# Fitting a Minibinder to the Helices of SarZ

How does a small protein cover a surface where oily side chains lie among charged ones? Burying the first kind is favorable, but stripping water from the second is costly. This is the problem posed by SarZ, an HTH-type transcriptional regulator from Lactococcus.

Target sequence: MKKKEGKSVLLKLSEQTQGEPLVLMYLFKNTGETIVPSNIAEFIGTSSARVASILNNLEDKGMISREISRDDRRKILVSLTDKGRRATSAHRTRSINRVSQVFKQMGEEKTNAFIDNWNLFLEIGKNLVDDSEKEDYDD

Starting 68-residue binder: HSVASGESVEELYDSILDILQKGVLMLLEARKKTDDPELKKEISAAIEAIRGIGLNPTFGRIFGLLPN

Computed backbone of the complex, before any changes:
Amino acid sequence: MKKKEGKSVLLKLSEQTQGEPLVLMYLFKNTGETIVPSNIAEFIGTSSARVASILNNLEDKGMISREISRDDRRKILVSLTDKGRRATSAHRTRSINRVSQVFKQMGEEKTNAFIDNWNLFLEIGKNLVDDSEKEDYDD
Amino acid sequence: HSVASGESVEELYDSILDILQKGVLMLLEARKKTDDPELKKEISAAIEAIRGIGLNPTFGRIFGLLPN
């Protein structure tokens, strides 16, 4: 799709990484939800053909399974296998451990300040998005 | 107790990834819906700022978004 070069962070990352880790993380985060290939394409911001290719590779590796929905035979449901879940969980744990090592080198005081400021950023941001009026005095 | 626990780091990790995943997509959608050319420019600048953080090679490797 030739366009205004408007690409999400995830689309750019998927172009650099073959897309497989992003798909696995998406399925891991959304375990228990009904997920079809179009959900994955929307998440990454890529074409249905590219998603199908990624899913074929992951299925060949035993990382995902696909099955036809009992309620709508036009839908193909995508989920992690046990192997895919374990591998994605391990990858996530390694990533969290790397973040923790960065925090250990920053030291306790700066780490706590970072987390506190991040949470404050999110709180202020949420209030700005939710607040289309004055204070909520009239609950 | 002010030291980051495993749960606290995990929550931060998830919230950062969630913002990176959704932030640019939400801004792209907002840019598509507005007809104001100055607002489009401001939204585009915000998109590029978020991309600069999310595509930083060190950031990507630490957060597992890029290969080692």

Every structure and binding change here is computed by a model, not measured. Each mutant is built on and compared with the baseline, the best design so far.

## Helices 2 and 3 and their neighbors

What happens if we change the binder's Val9 to Leu and Arg51 to Lys? Predicted binding is weaker. In the baseline, Val9 rests on target Val99 and Phe103, while Arg51 hydrogen-bonds to the backbone of target Lys7. The mutant cannot be placed reliably, so its contacts offer no explanation.

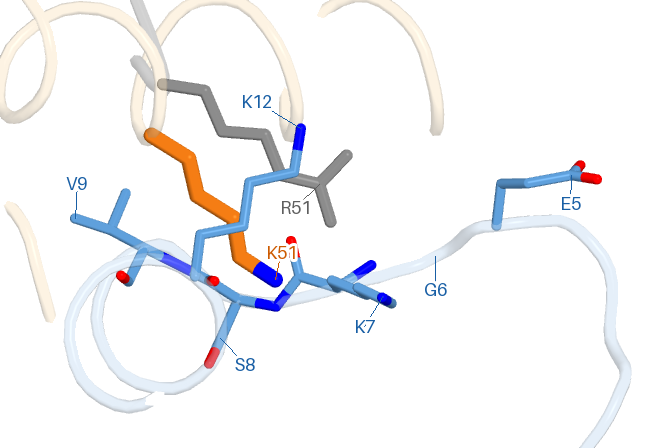
Arg51 (gray) to Lys (orange), overlaid on the earlier pose, near target Lys7 and Lys12 (blue). Here and below, any dashes link polar atoms that lie close in one sampled model; some don't hold up in repeat predictions, and the text doesn't count them.

What about Gly54 to Asn with Ile62 to Val? The score is about level, and the baseline stays. In a shifted pose, Asn54 hydrogen-bonds to target Gln18, while the shorter Val62 loses target Val102. Gain and loss may cancel.

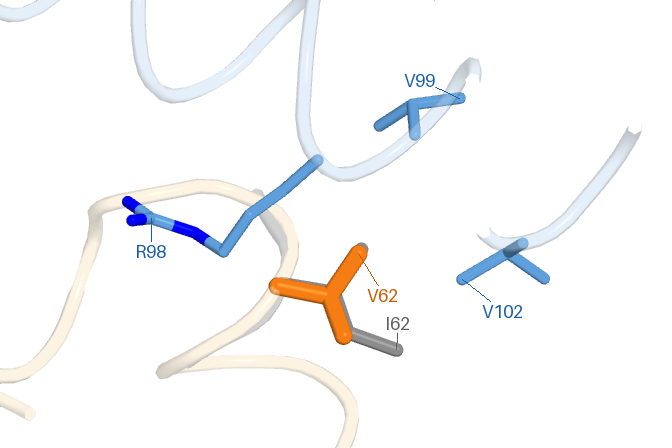
Ile62 to Val, beside target Arg98, Val99 and Val102.

## Along helix 1 and across to helix 3

How do Ser2 to Asn and Gln21 to Phe fare? They score far above the baseline and are carried forward. Gln21 touches target Leu10 and Phe43; as the binder shifts, Phe21 settles among target Leu22, Met25, Tyr26, Lys29 and Phe43. Asn2 finds no lasting partner, so burial of the ring is the likely reason, although the mutations are not separated.

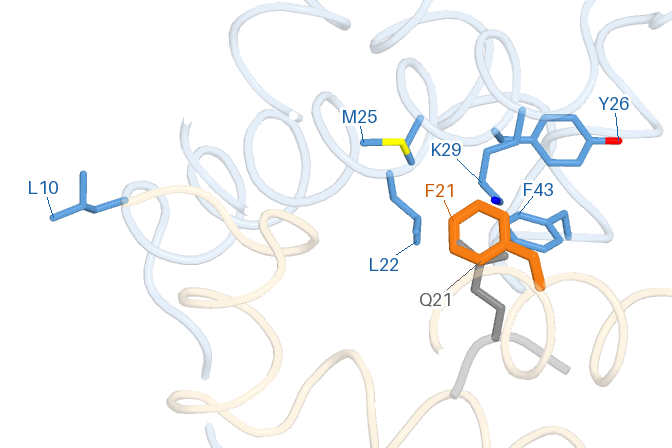
Gln21 to Phe, with target Leu22, Met25, Tyr26 and Phe43.

Does anything follow from Met26 to Lys and Ile62 to Leu? Predicted binding is stronger, and both join the baseline. Position 26 has no steady target contact either way, and position 62 trades target Arg98 and Val99 for Val102. These contacts do not explain the gain.

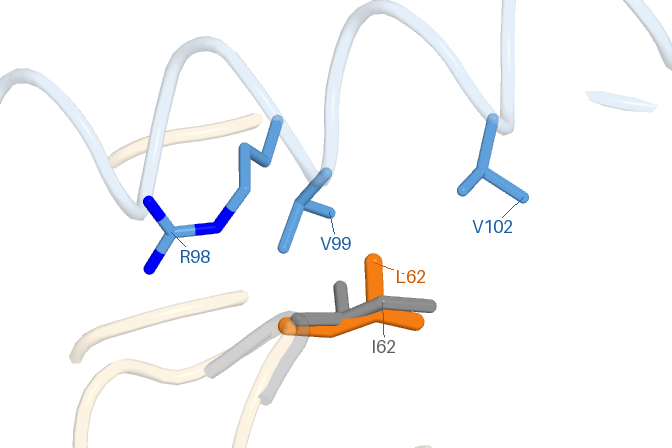
Ile62 to Leu, near target Arg98, Val99 and Val102.

Suppose we change Asp18 to Glu and Phe63 to Thr? This is predicted to impair binding. Either acid at position 18 pairs with target Lys29. Thr63 makes a backbone hydrogen bond to target Ser95 but gives up the ring's packing on target Val99, plausibly the costlier change.

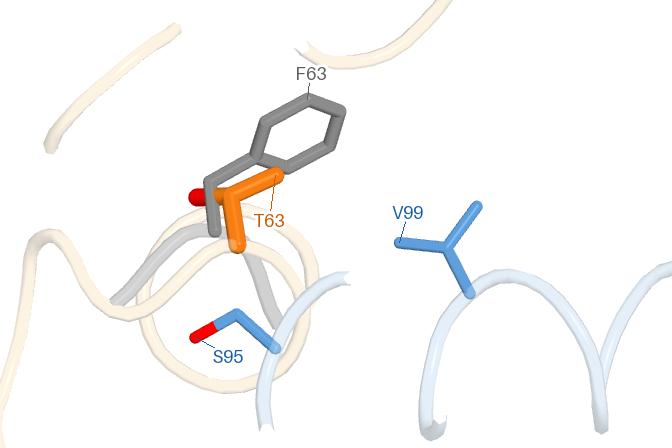
Phe63 to Thr, beside target Ser95 and Val99.

Where do Asn2 to Ser and Leu25 to Pro land? Below the baseline in score. Ser2 gains a backbone hydrogen bond to target Asn112, while position 25 keeps target Phe43 but loses Tyr26. Proline also lacks the amide hydrogen that a helix uses, so it may strain helix 1.

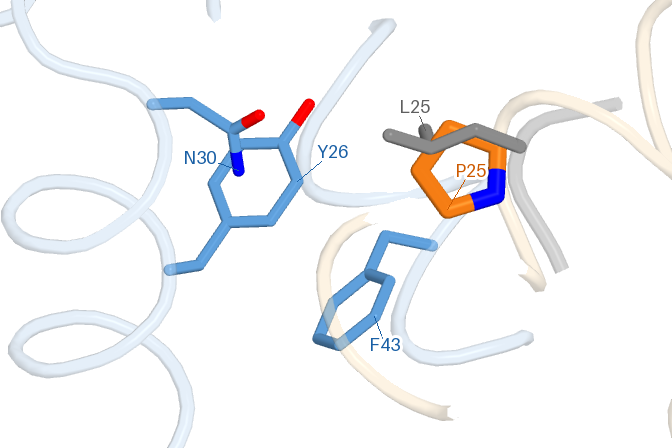
Leu25 to Pro, with target Tyr26, Asn30 and Phe43.

What comes of Phe21 to Gly with Pro67 to Ser? Predicted binding is far weaker. Gly21 only grazes target Phe43, and the binder shifts. Ser67 replaces packing on target Gln18 and Pro21 with a hydrogen bond to the Thr17 backbone. Emptying the ring's site probably dominates, consistent with the earlier comparison against glutamine.

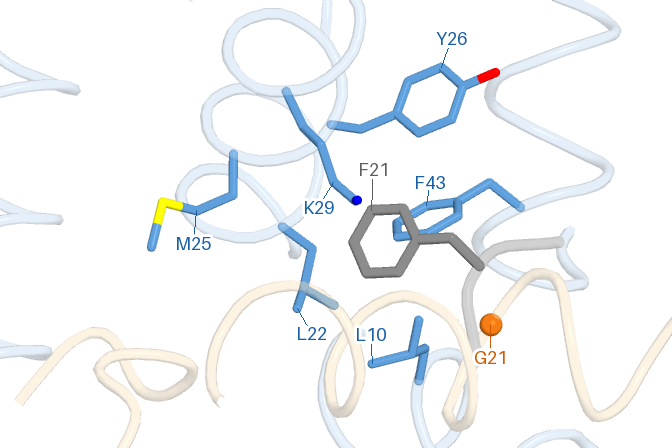
Phe21 to Gly, among target Leu22, Met25, Tyr26 and Phe43.

## The start of helix 1 and the face of helix 2

And Leu12 to Val together with Gly54 to Ile? The mutant is superior by the score and becomes the baseline. Position 12 moves from target Phe103, Phe114 and Trp118 to Ile115. Ile54 reaches target Leu22, where glycine has no steady contact. Added nonpolar burial and a firmer helix 2 could both contribute.

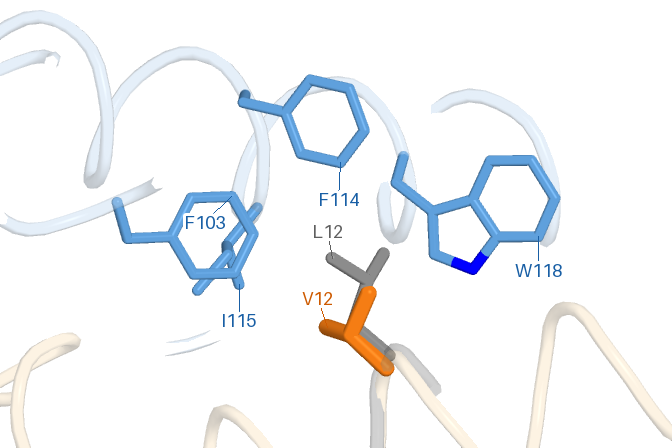
Leu12 to Val, near target Phe103, Phe114, Ile115 and Trp118.

What do Glu10 to Leu and Tyr13 to Leu do? They are predicted to impair binding greatly. Both leucines touch target Ile96, but Glu10's salt bridge to target Arg92 disappears, as does Tyr13's packing on target Arg92 and Ser95. This patch seems to need polar groups as well as hydrocarbon.

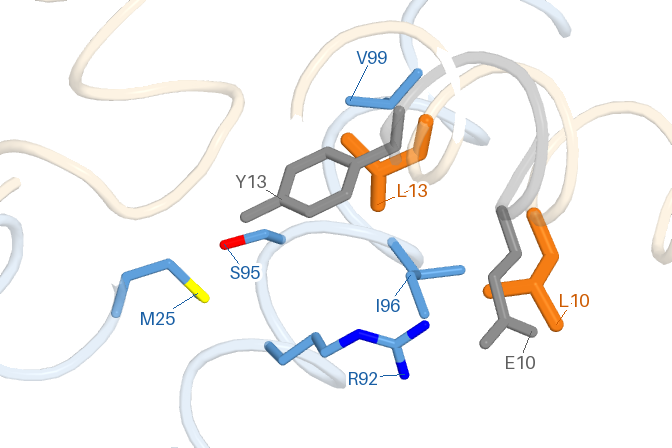
Glu10 to Leu and Tyr13 to Leu, facing target Arg92, Ser95 and Ile96.

## The terminal loops and the helices between

Do Val3 to Ser and Ile54 to Met matter? The score hardly moves, so neither is kept. Ser3 loosens the contact with target Asn112, and Met54 lies against target Phe43 instead of Leu22. One nonpolar contact may substitute for another.

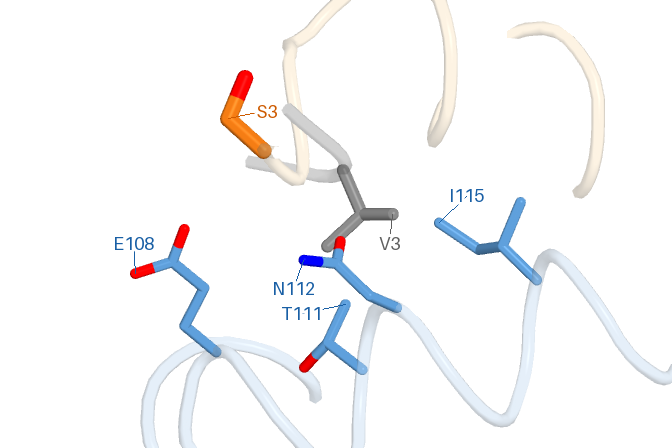
Val3 to Ser, near target Glu108, Thr111 and Asn112.

How about Ala49 to Gly and Leu66 to Val? Predicted binding is essentially unchanged, and the baseline stands. Position 49 has no regular partner, and either residue at 66 merely brushes target Gln18 and Pro21. Some contacts lapse elsewhere without evident cost.

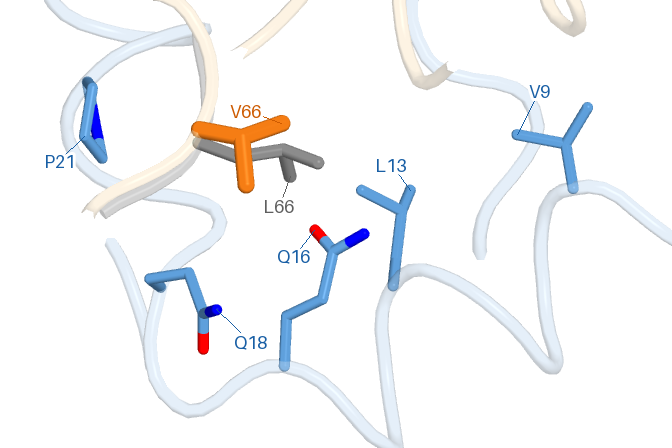
Leu66 to Val, beside target Gln18 and Pro21.

What if we take Val3 to Tyr and Val9 to Gln? The mutant roughly ties the baseline and is set aside. Tyr3 meets target Glu108 and Thr111 in place of Asn112. Gln9 loses target Val99 but keeps Phe103 and hydrogen-bonds to Ser100, perhaps an even exchange.

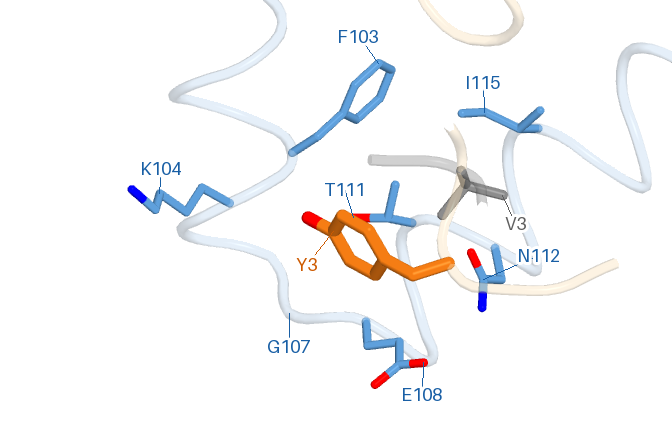
Val3 to Tyr, with target Glu108, Thr111 and Asn112.

Which way do Tyr13 to Asp and Leu66 to Met go? They score far below the baseline. Asp13 retains target Ile96 but not Arg92 or Ser95, whereas Met66 adds packing on target Gln18 and a backbone hydrogen bond to His91. As with leucine at 13, the missing tyrosine is the likely cause.

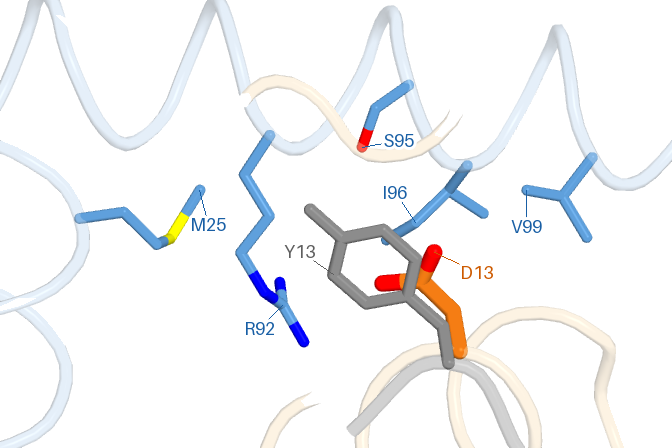
Tyr13 to Asp, facing target Arg92, Ser95 and Ile96.

What results from returning Val12 to Leu while changing Leu55 to Asn? The score is much the same, and the baseline remains. Leu12 regains target Phe103, Phe114 and Trp118 in place of Ile115, and Asn55 drops a marginal contact with target Leu22. This suggests, without proving, that the earlier gain owes more to Ile54 than to Val12.

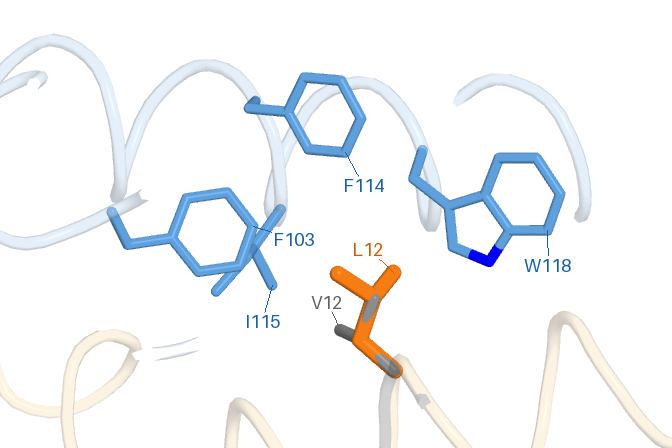
Val12 to Leu, among target Phe103, Phe114, Ile115 and Trp118.

Will Val3 to Glu and Leu66 to Ile move the prediction? Not appreciably, and neither is adopted. Glu3 lets go of target Asn112, and Ile66 only skims target Pro21. Both loop positions appear peripheral.

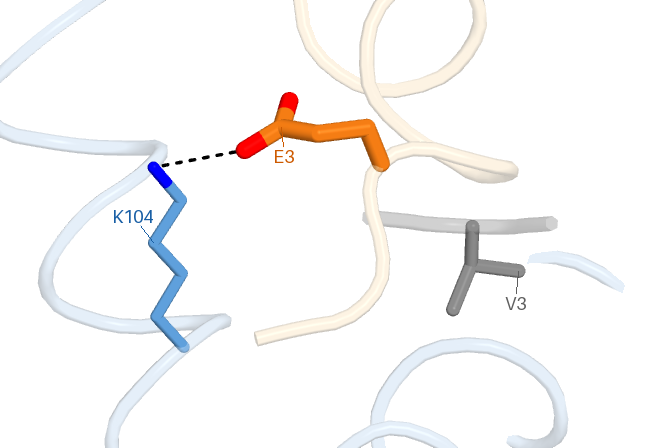
Val3 to Glu near target Lys104, with the old binder overlaid on the new pose.

How does the binder take Val9 to Asn and Arg51 to Trp? The mutant is far inferior by the score. Asn9 hydrogen-bonds to target Ser100 but loses Val99 and, unlike glutamine, Phe103. Arg51 by now hydrogen-bonds to the backbone of target Glu42, Phe43 and Ile44; tryptophan adds packing but keeps only the Phe43 bond, and binder Ile54 leaves target Leu22. Either mutation could be responsible.

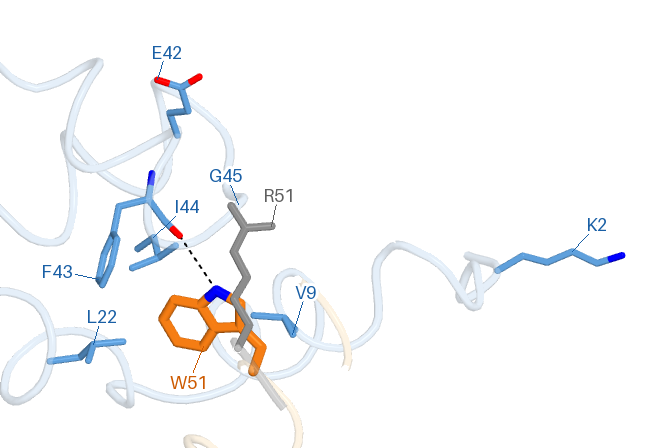
Arg51 to Trp, with target Leu22, Glu42, Phe43 and Ile44.

## The whole interface

The best design carries Ser2 to Asn, Leu12 to Val, Gln21 to Phe, Met26 to Lys, Gly54 to Ile and Ile62 to Leu. It scores far above the start, with a confidently predicted interface.

Its sequence: HNVASGESVEEVYDSILDILFKGVLKLLEARKKTDDPELKKEISAAIEAIRGIILNPTFGRLFGLLPN

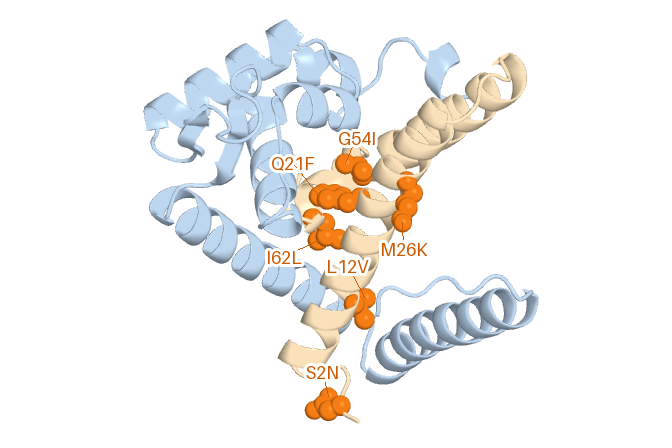
The final complex, with the target pale blue, the binder pale orange and side chains that differ from the start as orange spheres.

So what does SarZ want? The predictions favor an aromatic ring at binder position 21, set among target Leu22, Met25, Tyr26 and Phe43, with Leu25 and a nonpolar residue at 54 in support. They favor binder Glu10 and Tyr13 against target Arg92 and Ile96, binder Phe63 on target Val99, and binder Arg51 donating hydrogen bonds to the target backbone. Position 9 appears to do best when it reaches target Phe103, while positions 3 and 66 tolerate variety, and 12 accepts valine or leucine.

Because the mutations come in pairs, each assignment is an inference. Still, the predictions argue against removing the binder's rings at 13, 21 or 63, putting proline at 25, or trading the charged side chains at 10 and 51 for hydrophobic bulk.